The target was a thioesterase domain-containing protein from Archaea.

Target sequence: MHKKTMNYRERIQRNGRAANPFFCLMGIDVVSAGDGKAELAMQVRPDMHNGVGWLQGGMLVALADEAMALAIYTQLADGEGIATISESTSFLRGVREGSITAEGRVIRKGRRVAFCEAEVWADNGGERSLLSRTSAAFTVTKETK

Starting binder: GLSFDALQRLRRRNRAFFEEVWRRNGVNPFAFFEALRKLAGSDALSPEEVERIARQIVAELKQ

Predicted structure:
Amino acid sequence: MHKKTMNYRERIQRNGRAANPFFCLMGIDVVSAGDGKAELAMQVRPDMHNGVGWLQGGMLVALADEAMALAIYTQLADGEGIATISESTSFLRGVREGSITAEGRVIRKGRRVAFCEAEVWADNGGERSLLSRTSAAFTVTKETK
Amino acid sequence: GLSFDALQRLRRRNRAFFEEVWRRNGVNPFAFFEALRKLAGSDALSPEEVERIARQIVAELKQ
Repeated sequence: MHKKTMNYRERIQRNGRAANPFFCLMGIDVVSAGDGKAELAMQVRPDMHNGVGWLQGGMLVALADEAMALAIYTQLADGEGIATISESTSFLRGVREGSITAEGRVIRKGRRVAFCEAEVWADNGGERSLLSRTSAAFTVTKETK
Repeated sequence: GLSFDALQRLRRRNRAFFEEVWRRNGVNPFAFFEALRKLAGSDALSPEEVERIARQIVAELKQ
């Protein structure tokens, strides 16, 4: 008689971007997730530009962070969560429009800390350019109820 | 069904096609690719097989 609540991955399978309010806000879609990896995609919108017409760098960081978080969740036990310790991003190329994709991966996961990397790419009809690289550390926590 | 790595190889080889398919049809891409993983018999499918399976998945996801 005990019903299991859906985990984050299951909610994404069922509800798509509605599983995460931030995905709805940003227009983020989950493309894939498994085996300590995740791929997220979104479209660059003009309301995301900085004051000189390029995608605001924080948008690249946000997409990468979400990709790394989901990558960790593919390797978490029920009842475990995460919180960001630190992230460091190198901004390699700007973008103004079109589709961008973040690819996140777990590099190493211990009991209390996970280390991750992410890359964000622009995809213009099959040609890809690397926009940013991020490395990050997250605590792994036990959820209390 | 395909392993996660085999699915990724199939996706990468057909990246532009799959992105056009799920974006143009407005389907949940995670659900699309999970269905692809279950329906594909190999990560070496011909373009005709990829197209046929993609149409099947889109139809099922749209009801």

Every structure and binding outcome here came from computation, not experiment.

## Variant 1

We began in the binder's first helix, with tyrosine in place of Arg11 and proline in place of Ala16. Arg11 lay against target Val31 and formed a salt bridge with target Glu39; Ala16 had no steady contact. This variant was predicted to be a badly compromised binder. No reliable pose emerged, and either mutation could have been responsible.

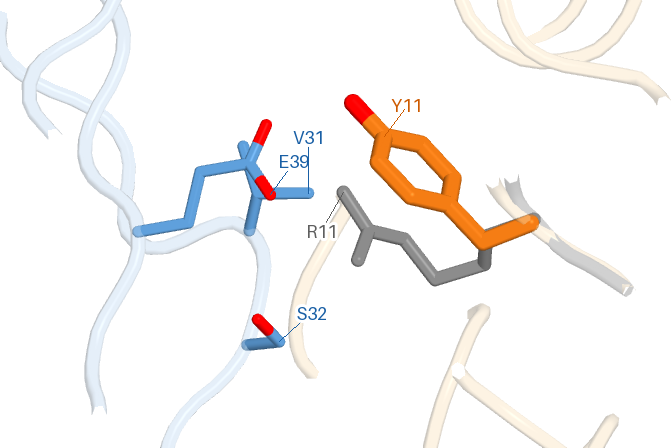
Tyrosine (orange) in place of Arg11 (gray), overlaid on the earlier pose, with target Val31, Ser32 and Glu39 (blue). Dashes in these pictures mark polar contacts in a single prediction; a bond that most other predictions lack is treated as absent in the text.

## Variant 2

Next came tyrosine in place of Arg11 alone, again replacing the partner of target Val31 and Glu39. The change greatly hurt predicted binding. The binder found no convincing position, perhaps because a neutral ring cannot replace arginine's charge pairing.

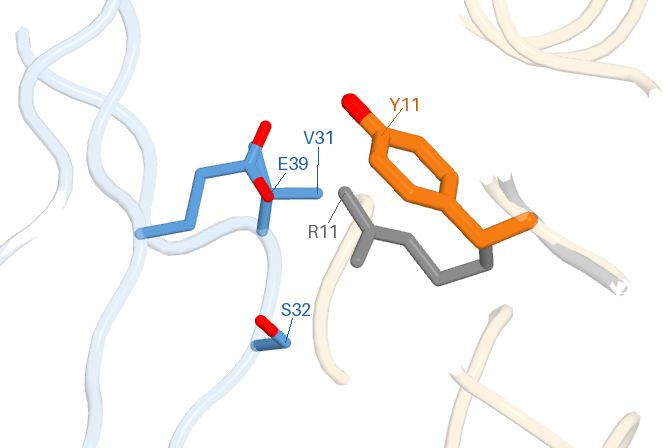
Tyrosine in place of Arg11, overlaid beside target Val31, Ser32 and Glu39.

## Variant 3

This variant had asparagine in place of Glu19, which hydrogen-bonded to target Ser99, and glutamine in place of Phe30. That second-helix ring nestled among target Arg9, Ile12, Gln13, Val30, Ser32 and Ala33. Predicted affinity fell far below that of the parent sequence, the best design so far. The pose was uncertain; lost ring packing seemed a likely cause, though the mutations weren't separated.

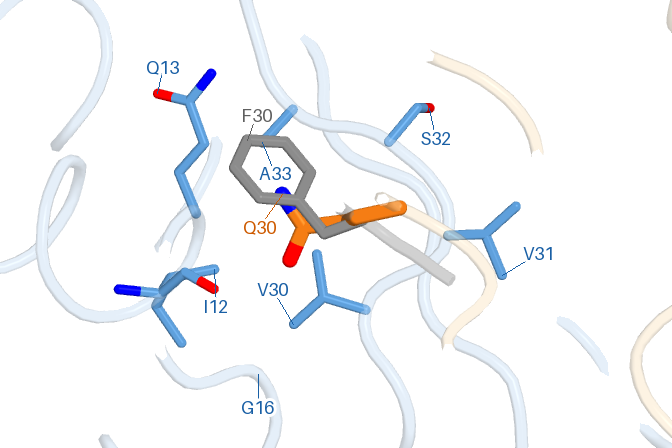
Glutamine in place of Phe30, near target Ile12, Gln13 and Val30.

## Variant 4

What about just proline in place of Ala16, which had no steady target contact? In the prediction, this behaved as a severely weakened binder. No dependable complex formed. Proline lacks the backbone hydrogen that helices rely on, so it probably distorted the first helix.

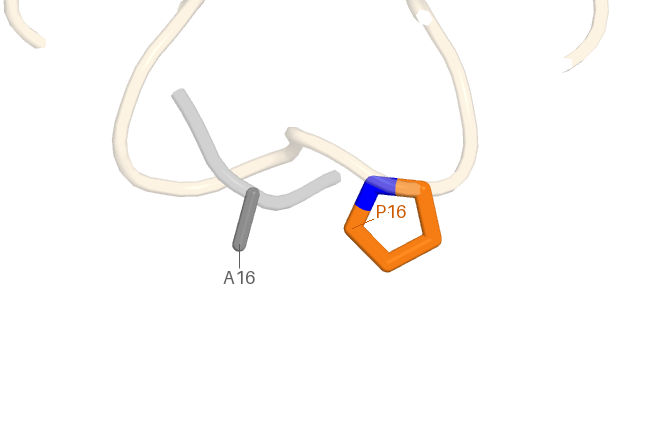
Proline in place of Ala16, overlaid on the earlier pose.

## Variant 5

Here we had alanine in place of Phe4 and leucine in place of Phe33. Phe4 covered target Ala33, Gly34, Asp35 and Lys37, while Phe33 met target Val31. The pair badly hurt computed binding. Placement became unreliable, plausibly because smaller side chains covered less surface at either site.

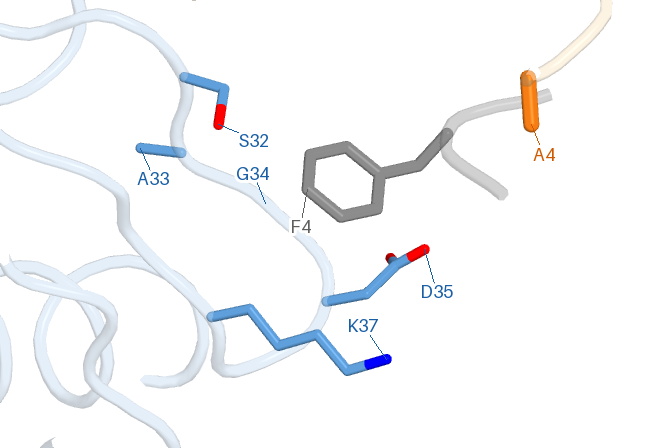
Alanine in place of Phe4, overlaid beside target Ala33, Gly34, Asp35 and Lys37.

## Variant 6

Leucine in place of Phe30 replaced the ring lying between the target's Ile12 helix and Val30 strand. Expected affinity dropped steeply. There was no trustworthy pose, suggesting that this site needed phenylalanine's shape as well as its hydrophobicity.

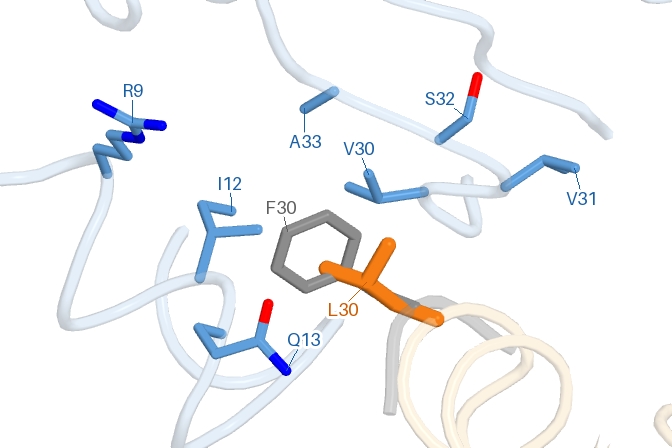
Leucine in place of Phe30, near target Arg9, Ile12 and Val30.

## Variant 7

Arginine in place of Glu34 reversed the charge of a second-helix residue that paired with target Arg9 and touched target Gln13. The variant was modelled as a far poorer binder. Its position was unresolved, possibly because the two arginines repelled each other.

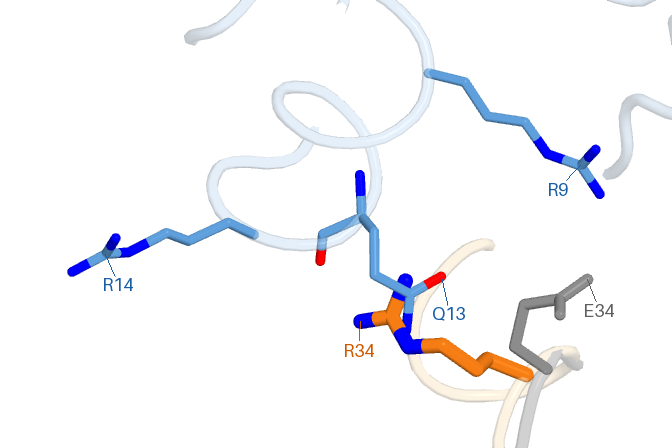
Arginine in place of Glu34, overlaid beside target Arg9, Gln13 and Arg14.

## Variant 8

The first helix then received glutamate in place of Gln8 and arginine in place of Glu20. Gln8 only grazed target Ser32 and Glu39; Glu20 had no lasting contact. The change greatly helped predicted binding, and this became the parent sequence.

Glu8 formed a salt bridge with target Lys37, while Arg20 made no steady contact. Binder Arg11 gained a hydrogen bond to target Ser32, and binder Arg23 paired with target Asp29, although it also approached the like-charged target Arg17. Better charge pairing probably contributed, but neither mutation was tested alone.

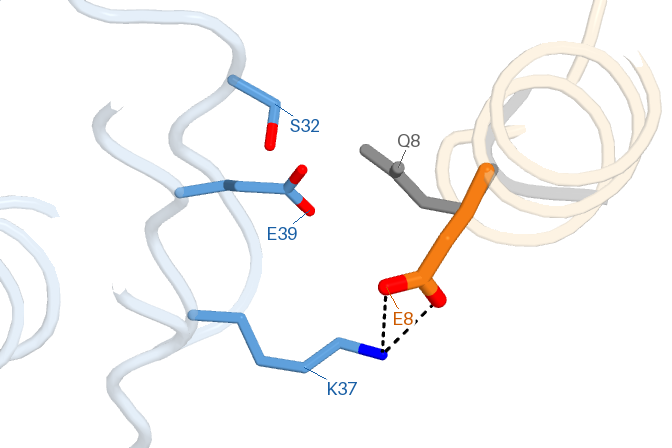
Glutamate in place of Gln8, near target Ser32, Lys37 and Glu39.

## Variant 9

Onto that sequence went tyrosine in place of Arg11 and lysine in place of Arg24. Arg11 now engaged target Val31, Ser32 and Glu39; Arg24, further along the helix, had no regular partner. Computed affinity fell sharply. No clear pose remained, and the tyrosine, damaging alone earlier, was the likelier cause.

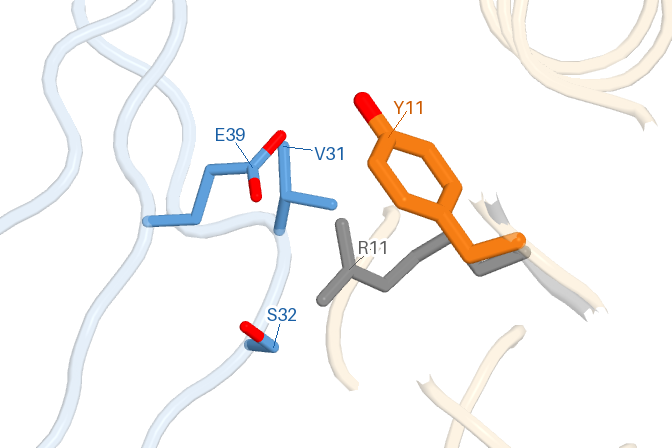
Tyrosine in place of Arg11, superimposed near target Val31, Ser32 and Glu39.

## Variant 10

Tyrosine in place of Arg11, at those same contacts, now came with lysine in place of Ala35, a second-helix residue without steady target contact. The prediction was a heavily compromised binder. It could not be placed reliably, again consistent with losing arginine's interactions.

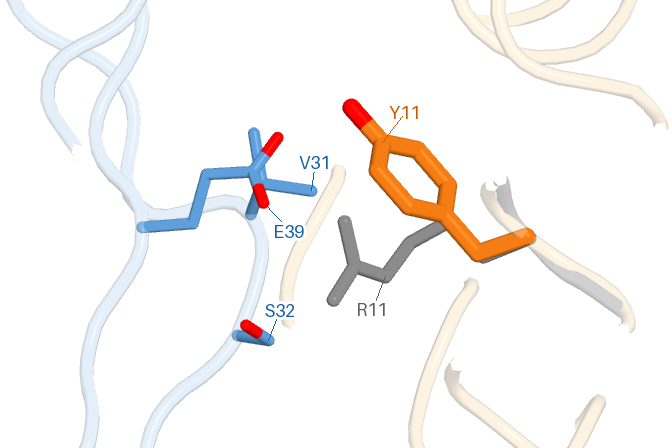
Tyrosine in place of Arg11, laid onto the earlier pose by target Val31, Ser32 and Glu39.

## Variant 11

Histidine in place of Phe30 changed the ring resting against target Ile12, Val30 and their neighbours. This severely hurt modelled binding. The pose was indeterminate; presumably a smaller, more polar ring filled the site poorly.

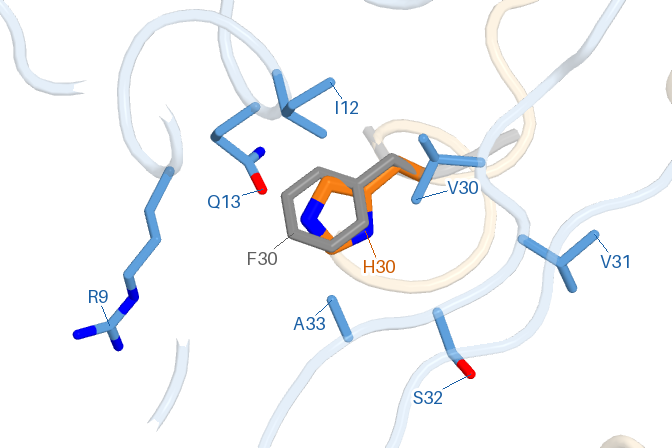
Histidine in place of Phe30, near target Ile12, Gln13 and Val30.

## Variant 12

Lysine in place of Ala35 then appeared alone, where alanine had made no consistent contact. Predicted affinity rose, and the mutation joined the parent sequence. Lys35 had no steady partner either, so contacts didn't explain the gain. The result did point to tyrosine as the problem in variant 10.

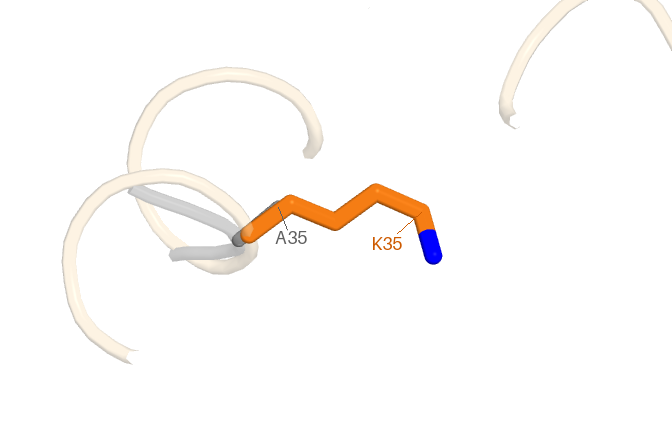
Lysine in place of Ala35, with no target residue close enough to draw.

## Variant 13

Next were tyrosine in place of Phe4 and leucine in place of Arg23. Phe4 lay over the target's turn around Asp35; Arg23 paired with target Asp29 and touched target Gln43. This variant was computed to be a much weaker binder.

Tyr4 hydrogen-bonded to target Arg9 but retained packing only against target Asp35, and Leu23 merely brushed arginine's former partners. Binder Asp5 gained a salt bridge to target Lys37, while binder Arg12 lost one to target Glu39. The lost packing and pairing probably outweighed the gains.

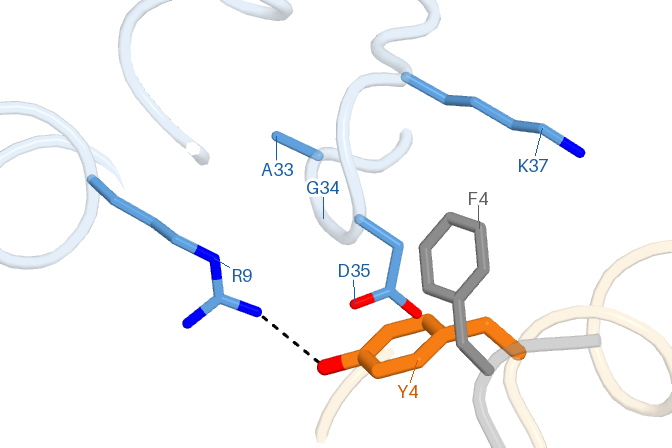
Tyrosine in place of Phe4, near target Arg9, Asp35 and Lys37.

## Variant 14

Methionine in place of Arg12 came with glutamate in place of Phe30. Arg12 bridged target Glu39 and Glu103, and Phe30 filled the site beside target Ile12. Together they hurt expected binding badly. No credible pose appeared; burying a charge was probably costly, though the missing salt bridges may also have mattered.

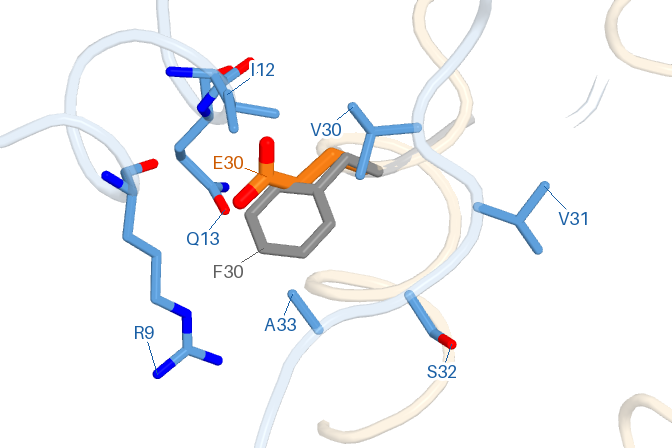
Glutamate in place of Phe30, overlaid beside target Arg9, Ile12 and Val30.

## Variant 15

We then had lysine in place of Glu19, the hydrogen-bond partner of target Ser99, and tyrosine in place of Phe33, which touched target Val31. Modelled affinity fell far below the parent sequence's.

Both contacts survived, and Lys19 even paired with target Asp123. However, binder Phe4 and Glu8 both lost hold of target Lys37, suggesting that a local gain came with a greater cost elsewhere.

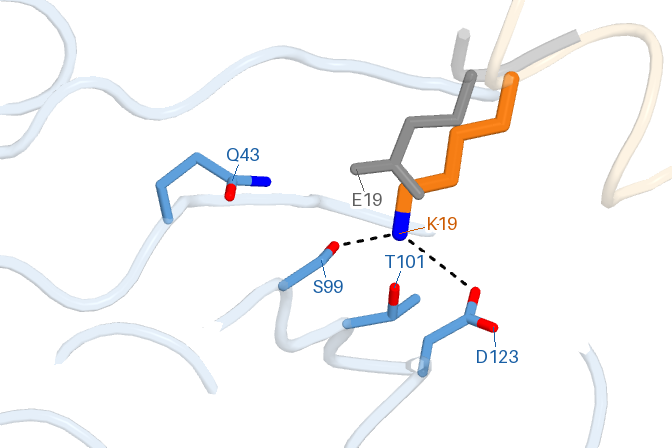
Lysine in place of Glu19, near target Ser99 and Asp123.

## Variant 16

This variant carried tyrosine in place of Glu8, the partner of target Lys37, and valine in place of Trp22, which leaned on target Val31. It was predicted to be a greatly impaired binder.

The pose shifted. Tyr8 hydrogen-bonded to target Glu103 and Arg128, Val22 made no steady contact, and binder Arg12 lost both salt bridges. Either mutation might have let the helix slide.

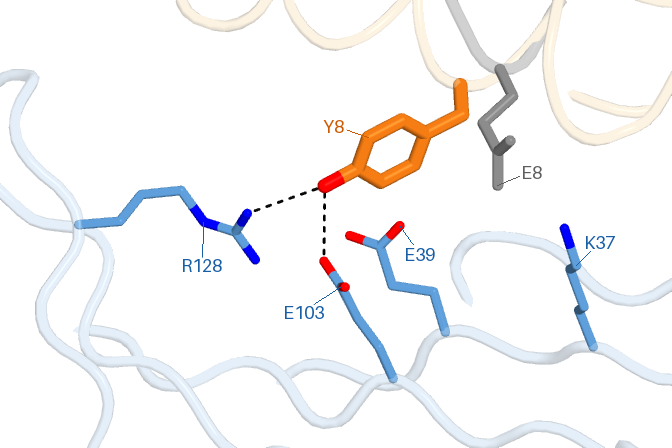
Tyrosine in place of Glu8, near target Lys37, Glu103 and Arg128.

## Variant 17

Valine in place of Arg11 and methionine in place of Arg12 replaced two partners of target Glu39. The change strongly hurt predicted binding. The binder adopted a different pose, with Val11 lacking steady contact and Met12 against target Val113 and Thr139. The arginines had likely helped fix its orientation.

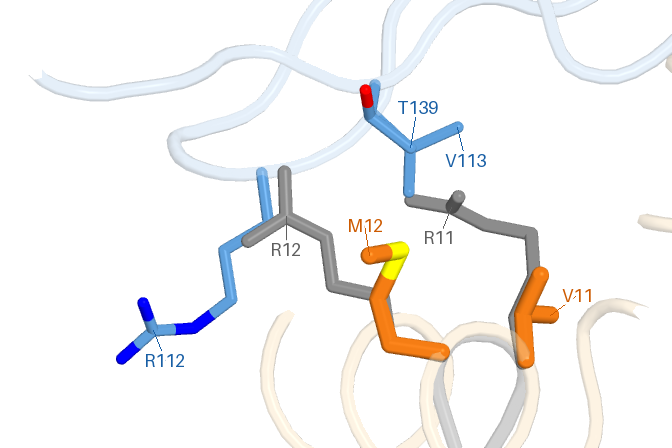
Valine in place of Arg11 and methionine in place of Arg12, with the old binder overlaid on the new pose near target Arg112, Val113 and Thr139.

## Variant 18

Tryptophan in place of Glu8 changed only the residue paired with target Lys37. Computed affinity fell steeply. Trp8 found no stable contact, and binder Phe4 and Glu34 lost packing against target Asp35 and Gln13, respectively, although binder Trp22 gained a hydrogen bond to target Asp29. This suggested that the Glu8 salt bridge mattered.

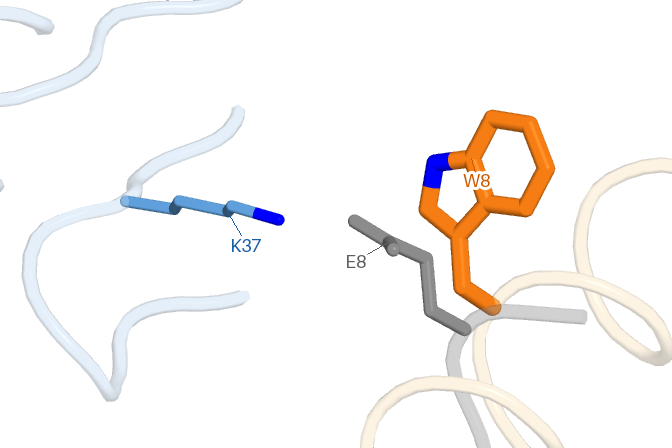
Tryptophan in place of Glu8, near target Lys37.

## What the predictions favored

The best design came from variant 12, carrying glutamate in place of Gln8, arginine in place of Glu20 and lysine in place of Ala35. Its predicted binding was far better than the starting binder's.

Final binder: GLSFDALERLRRRNRAFFERVWRRNGVNPFAFFEKLRKLAGSDALSPEEVERIARQIVAELKQ

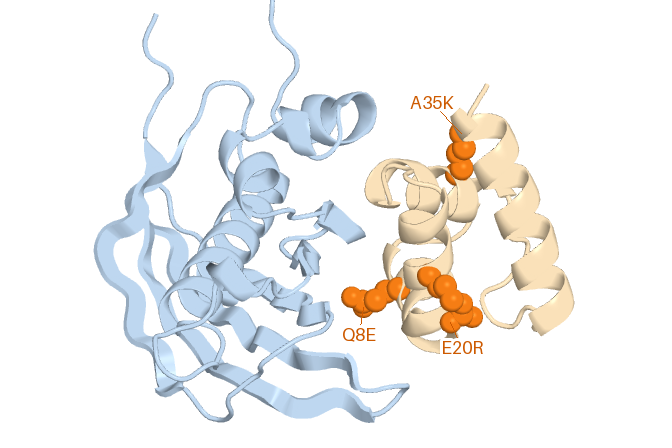
The final complex, with the target pale blue, the binder pale orange and the mutated side chains as orange spheres.

So what did this target want? The predictions favored matched charges along the binder's first helix: glutamate at 8 for target Lys37, arginines at 11, 12 and 15 for the acidic patch of target Glu39 and Glu103, and arginine at 23 for target Asp29. They also favored phenylalanine at binder position 30, where neither leucine nor histidine sufficed. Binder Phe4 covered the target's turn, and binder Trp22 and Phe33 covered target Val31, though these rings were only mutated alongside other residues. Lysine at 35 helped for reasons the contacts left open.

The predictions argued against proline within the first helix, tyrosine at 11, bulky rings at 8 and arginine at 34. Nor did they reliably reward a new hydrogen bond or salt bridge when established contacts were lost along the way.